Substitutions in a nanobody directed at a bacterial EndoU nuclease domain

The target was a bacterial EndoU nuclease domain-containing protein.

Target sequence: MEKKILEGQRKSPVKNEVIGGHSPQINNSNDLFAVEELSVNADGTRNIKFVKDLQDGSISKIKKSTVFPDSWSDSKIIDTIKEVGDSPFISVRGRDGATWHRKIVDGVEVDVIKLGNDVISGYPTGKINAPKPSGF

Starting nanobody (VHH), numbered sequentially along the chain: EVQLVESGGGVVQPGRSLRLSCAASGFTFSSYTMHWVRQAPGKGLEWIGNIMGFGSAKYNPSLKSLVTISRDDSTNTLYLQMNSLRAEDTAIYYCARGGYGRYNFAYWGKGTLVTVSS

Backbone model:
Amino acid sequence: MEKKILEGQRKSPVKNEVIGGHSPQINNSNDLFAVEELSVNADGTRNIKFVKDLQDGSISKIKKSTVFPDSWSDSKIIDTIKEVGDSPFISVRGRDGATWHRKIVDGVEVDVIKLGNDVISGYPTGKINAPKPSGF
Amino acid sequence: EVQLVESGGGVVQPGRSLRLSCAASGFTFSSYTMHWVRQAPGKGLEWIGNIMGFGSAKYNPSLKSLVTISRDDSTNTLYLQMNSLRAEDTAIYYCARGGYGRYNFAYWGKGTLVTVSS
């Protein structure tokens, strides 16, 4: 799960789509990525689009993502995801029973989606009081 | 079948510029990171650089000021521009289709020889 949240991962072994990818280590100094910055948000998060080199030698499809502020380490990101996931959920998604959690941590609004005790998604929203995630 | 064919090599005087081409076929060119690698006589492989999506090129730091990599996805062609050539740039130049890492390529061209000599 940390790899998906931080650097993104292939959606399936046979697809070039990437899911996740919210670490500020996704930048043009990282050999695995090519990145175009779209905008900088007031909370220090950045909206980007990126491609990732995949292990079979192919380039992923373009992924749009919001990444945590450059000052946030990967360990801070993971600790924040855990903290938000431990907070009371806001609502439950009907189709699969996933829970939505949201908290502001050091000025960044963070969403966490869980199935039972398992975090399945964690990301910065890019602004305070962002729209609710789809299906919640 | 994957094919990579380099061209544009030859004998050139020091201080001149040269542009190499790599014609690619047998795969979706735009879907792969493409690389240039060279091998000087009696030496190991030296990675020159690569180019990914967005036209984003990355270079061996020791060569960064001397080379430019570009690609034209409409013609399936990879390019290497070399400037201010020196005798030490004499080498066989290869294009390669991306793999994980700088030297772990399954597909290479035959190479094109560049000789820098007065």
């Amino acid at each position: 799960m940390e790899k998906k949240i931080l650097e993104g991962q292939r959606k399936s072994p046979v697809k070039n789509e990437v899911i996740g990818g919210h670490s500020p280590q996704i930048n043009n100094s990282n050999d695995l990525f090519a990145v175009e910055e779209l905008s900088v948000n007031a909370d220090g998060t950045r909206n980007i689009k990126f491609v990732k080199d995949l292990q079979d030698g192919s380039i992923s499809k373009i992924k749009k993502s919001t990444v945590f502020p450059d000052s946030w380490s990967d360990s801070k990101i993971i600790d924040t995801i855990k903290e938000v996931g431990d907070s009371p959920f806001i609502s439950v998604r009907g189709r699969d029973g996933a829970t939505w959690h949201r908290k502001i941590v050091d000025g960044v609004e963070v969403d966490v989606i869980k199935l039972g005790n398992d975090v399945i998604s964690g990301y910065p929203t890019g602004k305070i009081n962002a729209p609710k995630p789809s299906g919640f | 079948e994957v094919q990579l064919v380099e061209s544009g090599g030859g004998v050139v005087q020091p201080g001149r510029s040269l542009r190499l081409s790599c014609a690619a076929s047998g795969f979706t060119f735009s879907s792969y990171t493409m690389h240039w690698v060279r091998q000087a006589p009696g030496k190991g492989l030296e990675w020159i650089g690569n180019i990914m999506g967005f036209g984003s090129a990355k270079y061996n730091p020791s060569l960064k000021s001397l080379v430019t990599i570009s690609r034209d996805d409409s013609t399936n062609t990879l390019y290497l521009q070399m400037n201010s050539l020196r005798a030490e740039d004499t080498a066989i130049y290869y294009c390669a289709r991306g793999g994980y890492g700088r030297y772990n390529f399954a597909y290479w061209g035959k190479g094109t020889l560049v000789t820098v000599s007065s």

All structures and changes in binding were computational predictions, and none was measured experimentally.

The first mutant changed binder threonine 33 to tryptophan in CDR1, where the threonine formed a hydrogen bond with target Asp53. When tryptophan was introduced, predicted affinity fell, and the starting design remained the baseline. The mutant could not be placed reliably on the target, possibly because the indole ring was too large for the site.

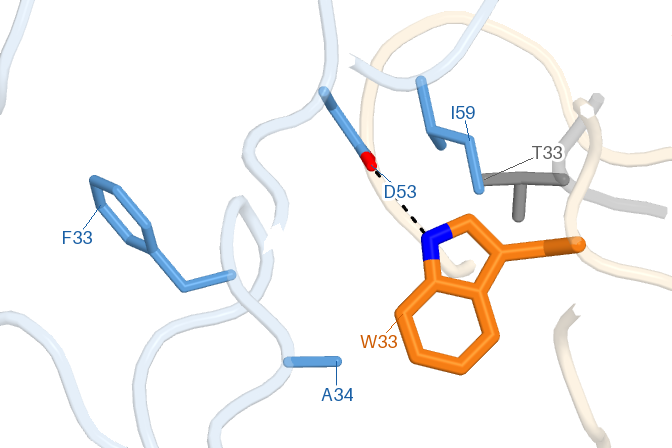
Threonine 33 to tryptophan near target Asp53 and Ile59, with the old side chain gray, the new one orange and target residues blue. Dashes in these pictures mark polar contacts in a single prediction; some don't hold up in repeat predictions, and the text doesn't count them.

Methionine 52 to leucine altered a CDR2 residue that lay against target Phe33, Ala34, Val51 and Asp53. According to the model, this substitution likely diminished binding. No dependable bound structure emerged. Leucine is also hydrophobic, so the site may have needed the flexible, unbranched shape of methionine.

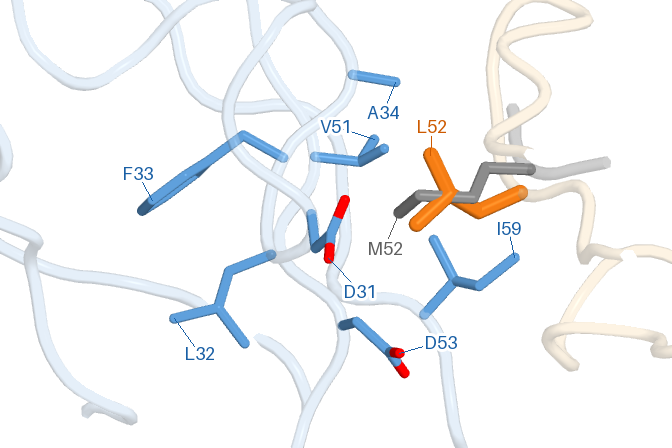
Methionine 52 to leucine among target Phe33, Ala34, Val51 and Asp53.

Methionine 52 to histidine, at that same patch, was paired with glycine 99 to asparagine in CDR3, where the glycine grazed target Gly57. With both substitutions, the modelled complex seemed more loosely bound than the baseline. Its geometry was uncertain. A polar ring may have suited the largely nonpolar patch poorly, although Asn99 could also have contributed.

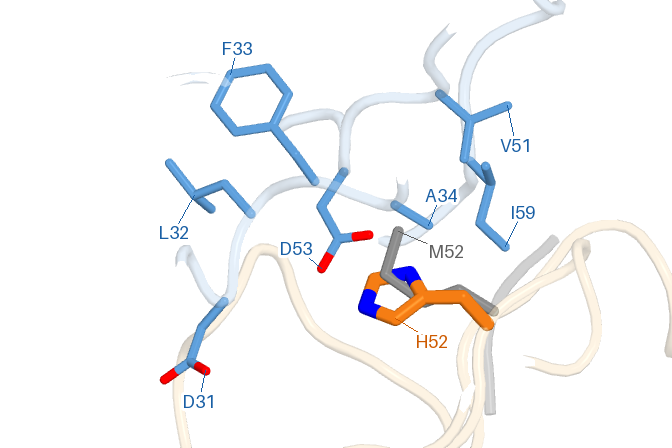
Methionine 52 to histidine beside target Phe33, Ala34 and Val51.

Tyrosine 100 to isoleucine replaced a CDR3 ring that rested on target Leu32 and Gln55. When isoleucine was put in its place, predicted affinity held, and the baseline was kept. Ile100 retained the contact with Gln55 but not with Leu32, suggesting that the ring added little.

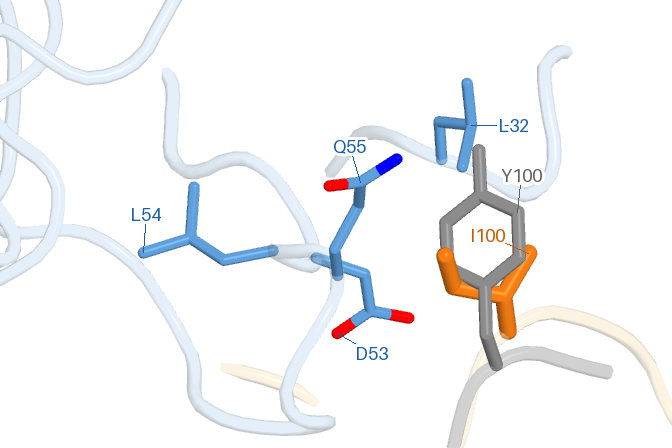
Tyrosine 100 to isoleucine near target Leu32 and Gln55.

The next mutant combined threonine 33 to valine with serine 56 to isoleucine. The threonine was hydrogen-bonded to target Asp53, while the serine, in CDR2, only brushed target Asn28 and Ala34. The model indicated that the pair likely enhanced binding greatly, and this mutant became the baseline.

Val33 lay against target Ile59 and formed a hydrogen bond between its own backbone and that of target Gly57, while Ile56 packed against Asn28 and Ala34. Binder Tyr100 also exchanged its contact with target Leu32 for one with target Asp56. Valine is about the size of threonine but has a methyl group in place of the hydroxyl, and isoleucine offers much more nonpolar surface than serine. Better hydrophobic packing was therefore a plausible cause, though neither substitution could be credited separately.

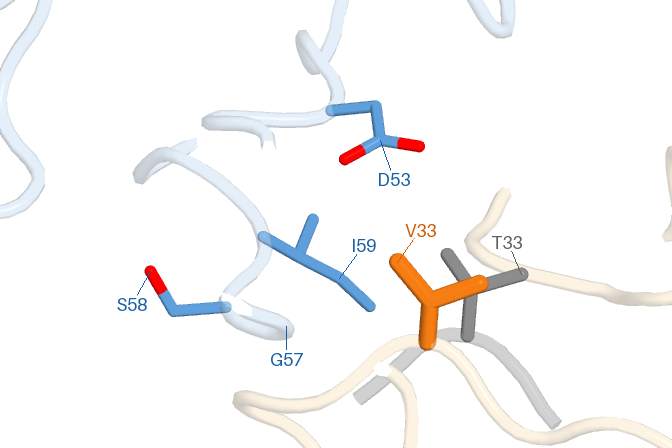
Threonine 33 to valine beside target Asp53, Gly57 and Ile59.

Methionine 52 to phenylalanine was then combined with arginine 102 to lysine. In the new baseline the methionine touched target Ile59 as well as its earlier partners, and the CDR3 arginine formed a salt bridge with target Asp31. With these substitutions, the predicted complex appeared far more loosely bound. No reliable contacts could be assigned. Because lysine preserved the positive charge, the rigid ring at position 52 was the likelier cause, but it was not tested alone.

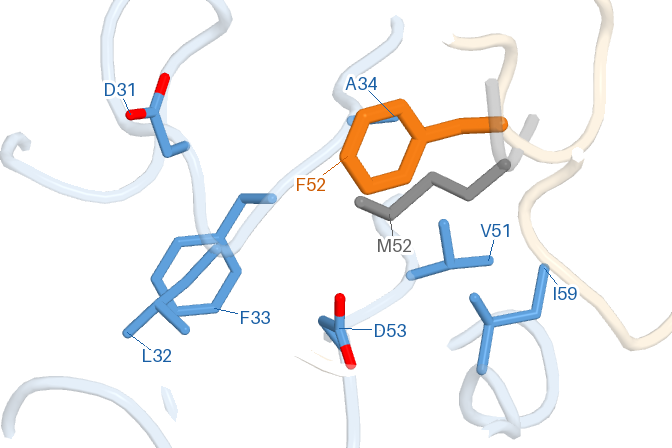
Methionine 52 to phenylalanine among target Phe33, Val51, Asp53 and Ile59.

Another mutant carried phenylalanine 54 to glycine and glycine 98 to leucine. The CDR2 phenylalanine covered target Ala34, Val35, Glu36, Lys49, Phe50 and Val51, all in strands, and Ile62 in a loop. The CDR3 glycine made slight contact with target Asp56 and Gly57. When both substitutions were made, computed affinity fell sharply. The binding arrangement was unresolved. Removing the ring presumably sacrificed a broad packing surface, and leucine may also have crowded CDR3.

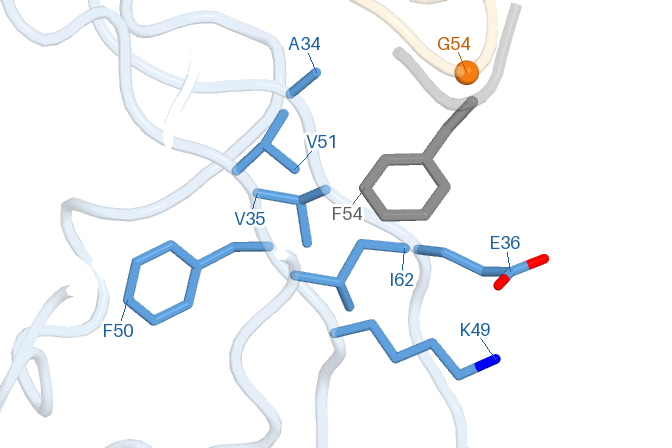
Phenylalanine 54 to glycine, overlaid on the baseline pose, with target Ala34, Val35, Lys49, Val51 and Ile62.

Serine 31 to glycine and tyrosine 32 to glutamine were made together in CDR1. The serine shared a backbone hydrogen bond with target Ile59, and the tyrosine rested on target Gly57 and Ser58. Judging from the model, the pair likely had little effect on binding, and it was not carried forward. Gly31 kept the hydrogen bond, which required no side chain, whereas Gln32 only skimmed the target loop. Contacts of binder Met52 with target Val51 and binder Tyr100 with target Gln55 also lapsed, apparently at little net cost.

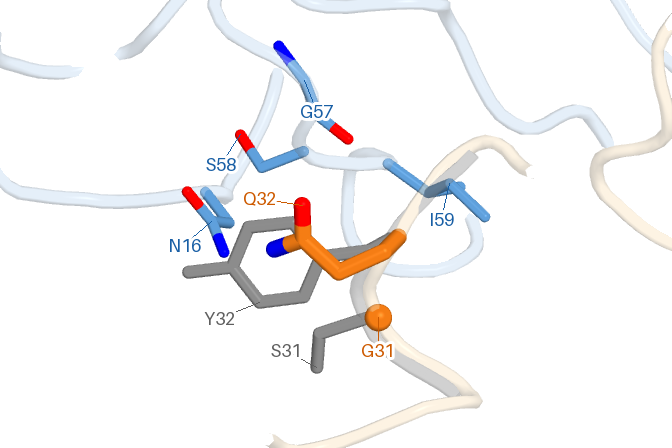
Serine 31 to glycine and tyrosine 32 to glutamine along target Gly57, Ser58 and Ile59.

Valine 33 to proline was paired with tyrosine 100 to asparagine. The valine contacted target Ile59 and bonded to the Gly57 backbone, while the tyrosine lay against target Gln55 and Asp56. With this pair, the modelled complex seemed less tightly bound. Pro33 still touched Ile59 but lost the hydrogen bond, consistent with proline's lack of a backbone NH. Asn100 made only marginal contact with target Asp53, Leu54 and Gln55. Either loss could have accounted for the decline.

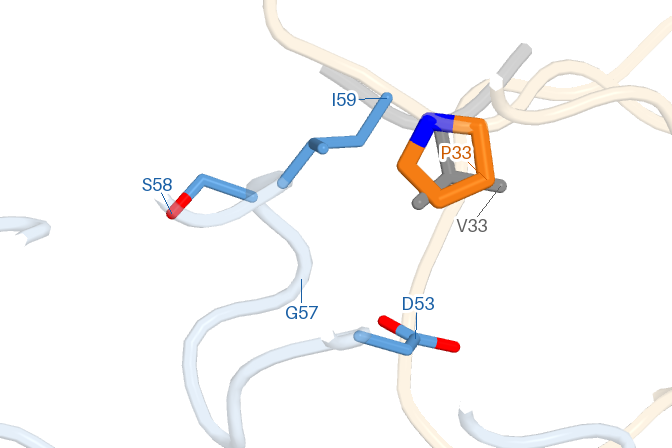
Valine 33 to proline near target Gly57, Ser58 and Ile59.

Tyrosine 32 to alanine and methionine 52 to asparagine replaced, respectively, the ring on target Gly57 and Ser58 and the side chain on the patch around target Phe33 and Val51. When these were put into the binder, predicted affinity dropped steeply. The model gave no trustworthy placement. As the Tyr32 ring had been dispensable in an earlier mutant, the short, polar Asn52 was the more probable cause.

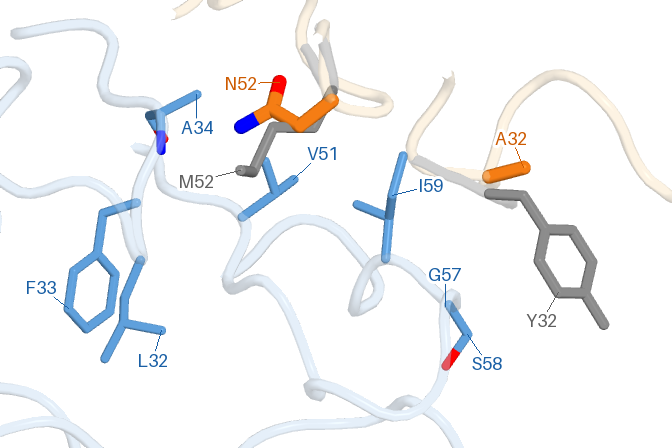
Methionine 52 to asparagine and tyrosine 32 to alanine, overlaid on the baseline pose, with target Phe33, Val51, Gly57 and Ser58.

Lysine 58 to arginine altered a CDR2 residue that hydrogen-bonded to the backbone of target Asn30 and Phe33. The model suggested that binding was likely unaffected, and the baseline kept lysine. Arg58 preserved both bonds, added one to the backbone of target Asn28 and formed a salt bridge with target Asp31, while binder Met52 lost contact with target Val51. The polar gains may have been offset by that loss or by the cost of displacing water.

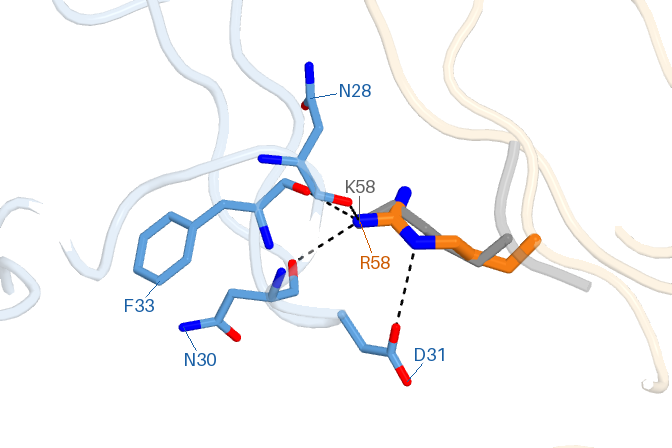
Lysine 58 to arginine with target Asn28, Asn30, Asp31 and Phe33.

Isoleucine 56 to arginine replaced the side chain lying on target Asn28 and Ala34. With arginine there, the computed complex seemed much more loosely bound. Arg56 still reached both residues, so the contacts alone did not explain the result. A long, charged side chain may have been costly to hold against the methyl group of Ala34.

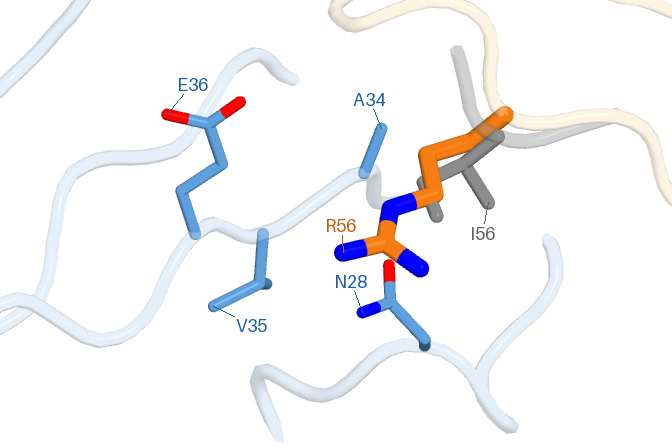
Isoleucine 56 to arginine beside target Asn28, Ala34 and Glu36.

Tyrosine 32 to phenylalanine removed a hydroxyl from the ring on target Gly57 and Ser58, and isoleucine 56 to alanine shortened the side chain on target Asn28 and Ala34. When the two were introduced together, predicted affinity fell far below the baseline. The bound structure was too uncertain to interpret. Lost packing at position 56 seemed a better explanation than the conservative change at position 32, although the effects were not separated.

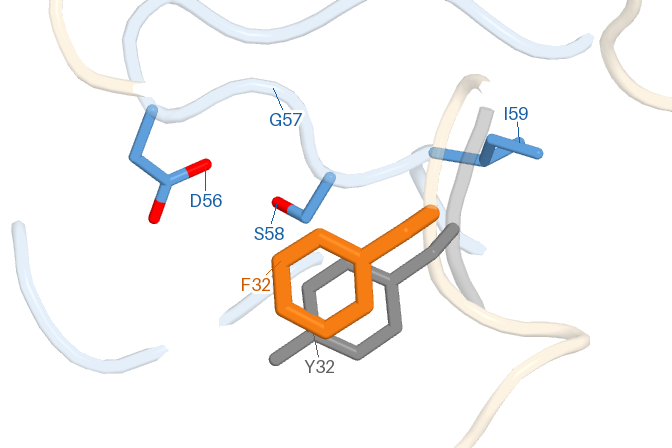
Tyrosine 32 to phenylalanine near target Gly57 and Ser58.

Isoleucine 56 to tyrosine placed an aromatic ring at the position contacting target Asn28 and Ala34. According to the model, it likely diminished binding severely. Tyr56 touched Asn28 but no longer Ala34, suggesting that the bulky ring could not settle where the compact aliphatic side chain had.

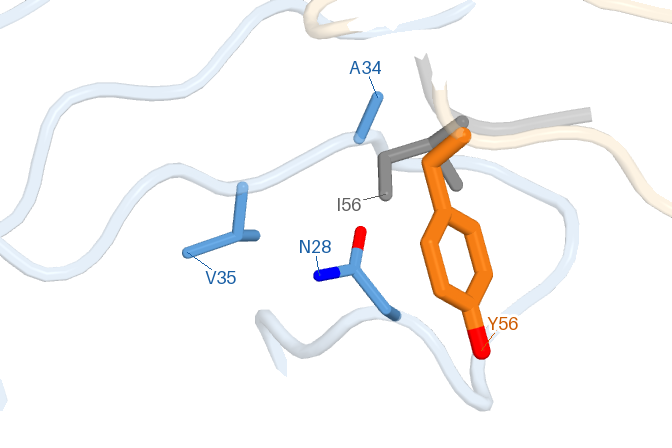
Isoleucine 56 to tyrosine with target Asn28, Ala34 and Val35.

Methionine 52 to arginine was combined with glycine 53 to alanine. The methionine occupied the patch that included target Phe33, Val51 and Ile59, and the adjacent glycine scarcely reached target Ala34. With both changes, the predicted complex appeared far less tightly bound. No reliable arrangement was obtained. A charge on this largely nonpolar patch was plausibly unfavorable, but this mutant alone could not distinguish the two effects.

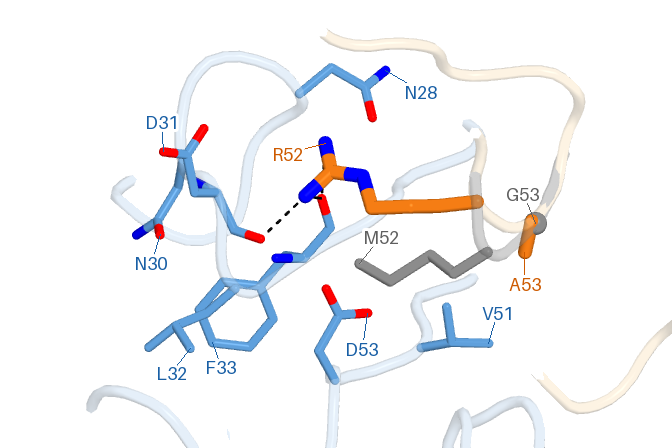
Methionine 52 to arginine and glycine 53 to alanine near target Phe33, Val51 and Asp53.

Glycine 53 to alanine was also made alone, adding a methyl group where CDR2 grazed target Ala34. When this substitution was introduced, predicted affinity rose, and the mutant became the baseline. Ala53 packed against target Val51, probably filling a small gap and perhaps stiffening the binder loop. The result pointed to Arg52 as the source of the preceding loss.

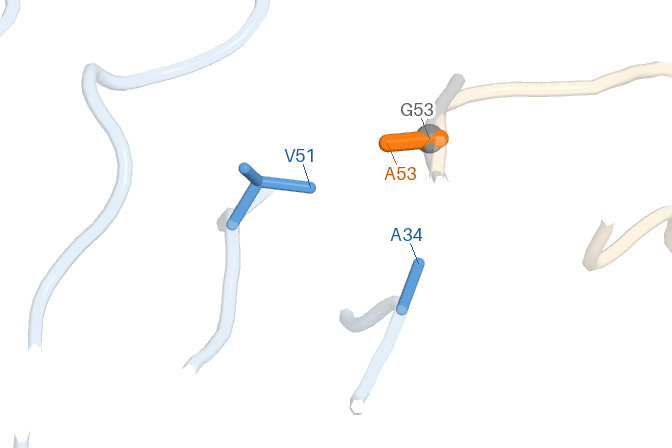
Glycine 53 to alanine beside target Ala34 and Val51.

Glycine 55 to aspartate was paired with isoleucine 56 to valine. The glycine had no persistent target contact, while the isoleucine rested on target Asn28 and Ala34. By the model's account, the pair likely left binding about the same, and it was not adopted. Asp55 likewise found no steady partner, and Val56 kept both contacts, suggesting that a slightly smaller branched side chain sufficed.

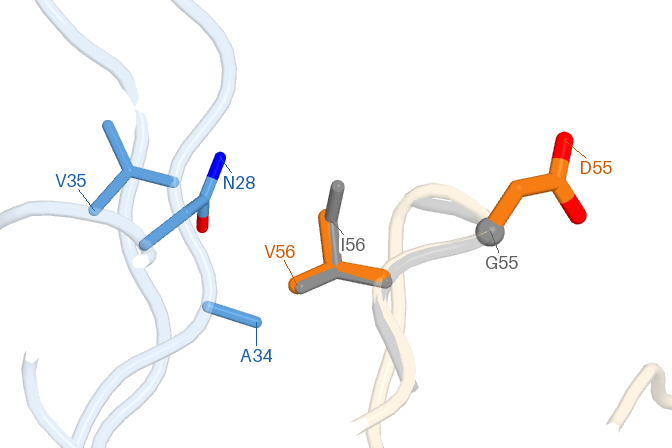
Isoleucine 56 to valine and glycine 55 to aspartate near target Asn28, Ala34 and Val35.

The best design overall carried threonine 33 to valine, glycine 53 to alanine and serine 56 to isoleucine. It was predicted to bind far better than the starting nanobody, with moderate confidence in the modelled interface.

Final sequence: EVQLVESGGGVVQPGRSLRLSCAASGFTFSSYVMHWVRQAPGKGLEWIGNIMAFGIAKYNPSLKSLVTISRDDSTNTLYLQMNSLRAEDTAIYYCARGGYGRYNFAYWGKGTLVTVSS

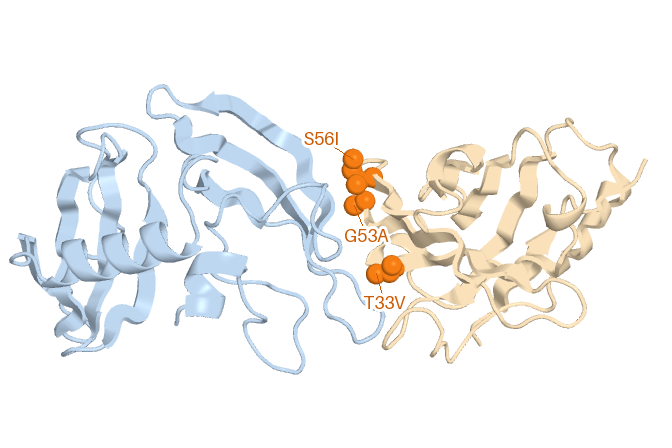
The whole final complex, with the target pale blue, the binder pale orange and side chains that differ from the start as orange spheres.

Taken together, the predictions favored a binder with a closely fitted, hydrophobic CDR2 against the target strands bearing Ala34 and Val51. That meant flexible methionine at binder position 52, small alanine at 53, a broad phenylalanine ring at 54 and isoleucine or valine at 56, with lysine or arginine at 58 bonding to the target backbone. In CDR1 they favored valine at 33 against target Ile59, together with backbone hydrogen bonds from binder positions 31 and 33 to target Ile59 and Gly57, respectively. Binder positions 31, 32, 55 and 100 tolerated some change, and CDR3 was not among the main contacts of the final design.

The predictions disfavored tryptophan at binder position 33, arginine or tyrosine at 56, and every mutant that replaced Met52, even with leucine. Proline at 33, glycine at 54 and alanine at 56 also appeared best avoided, although each was tested only alongside a second substitution.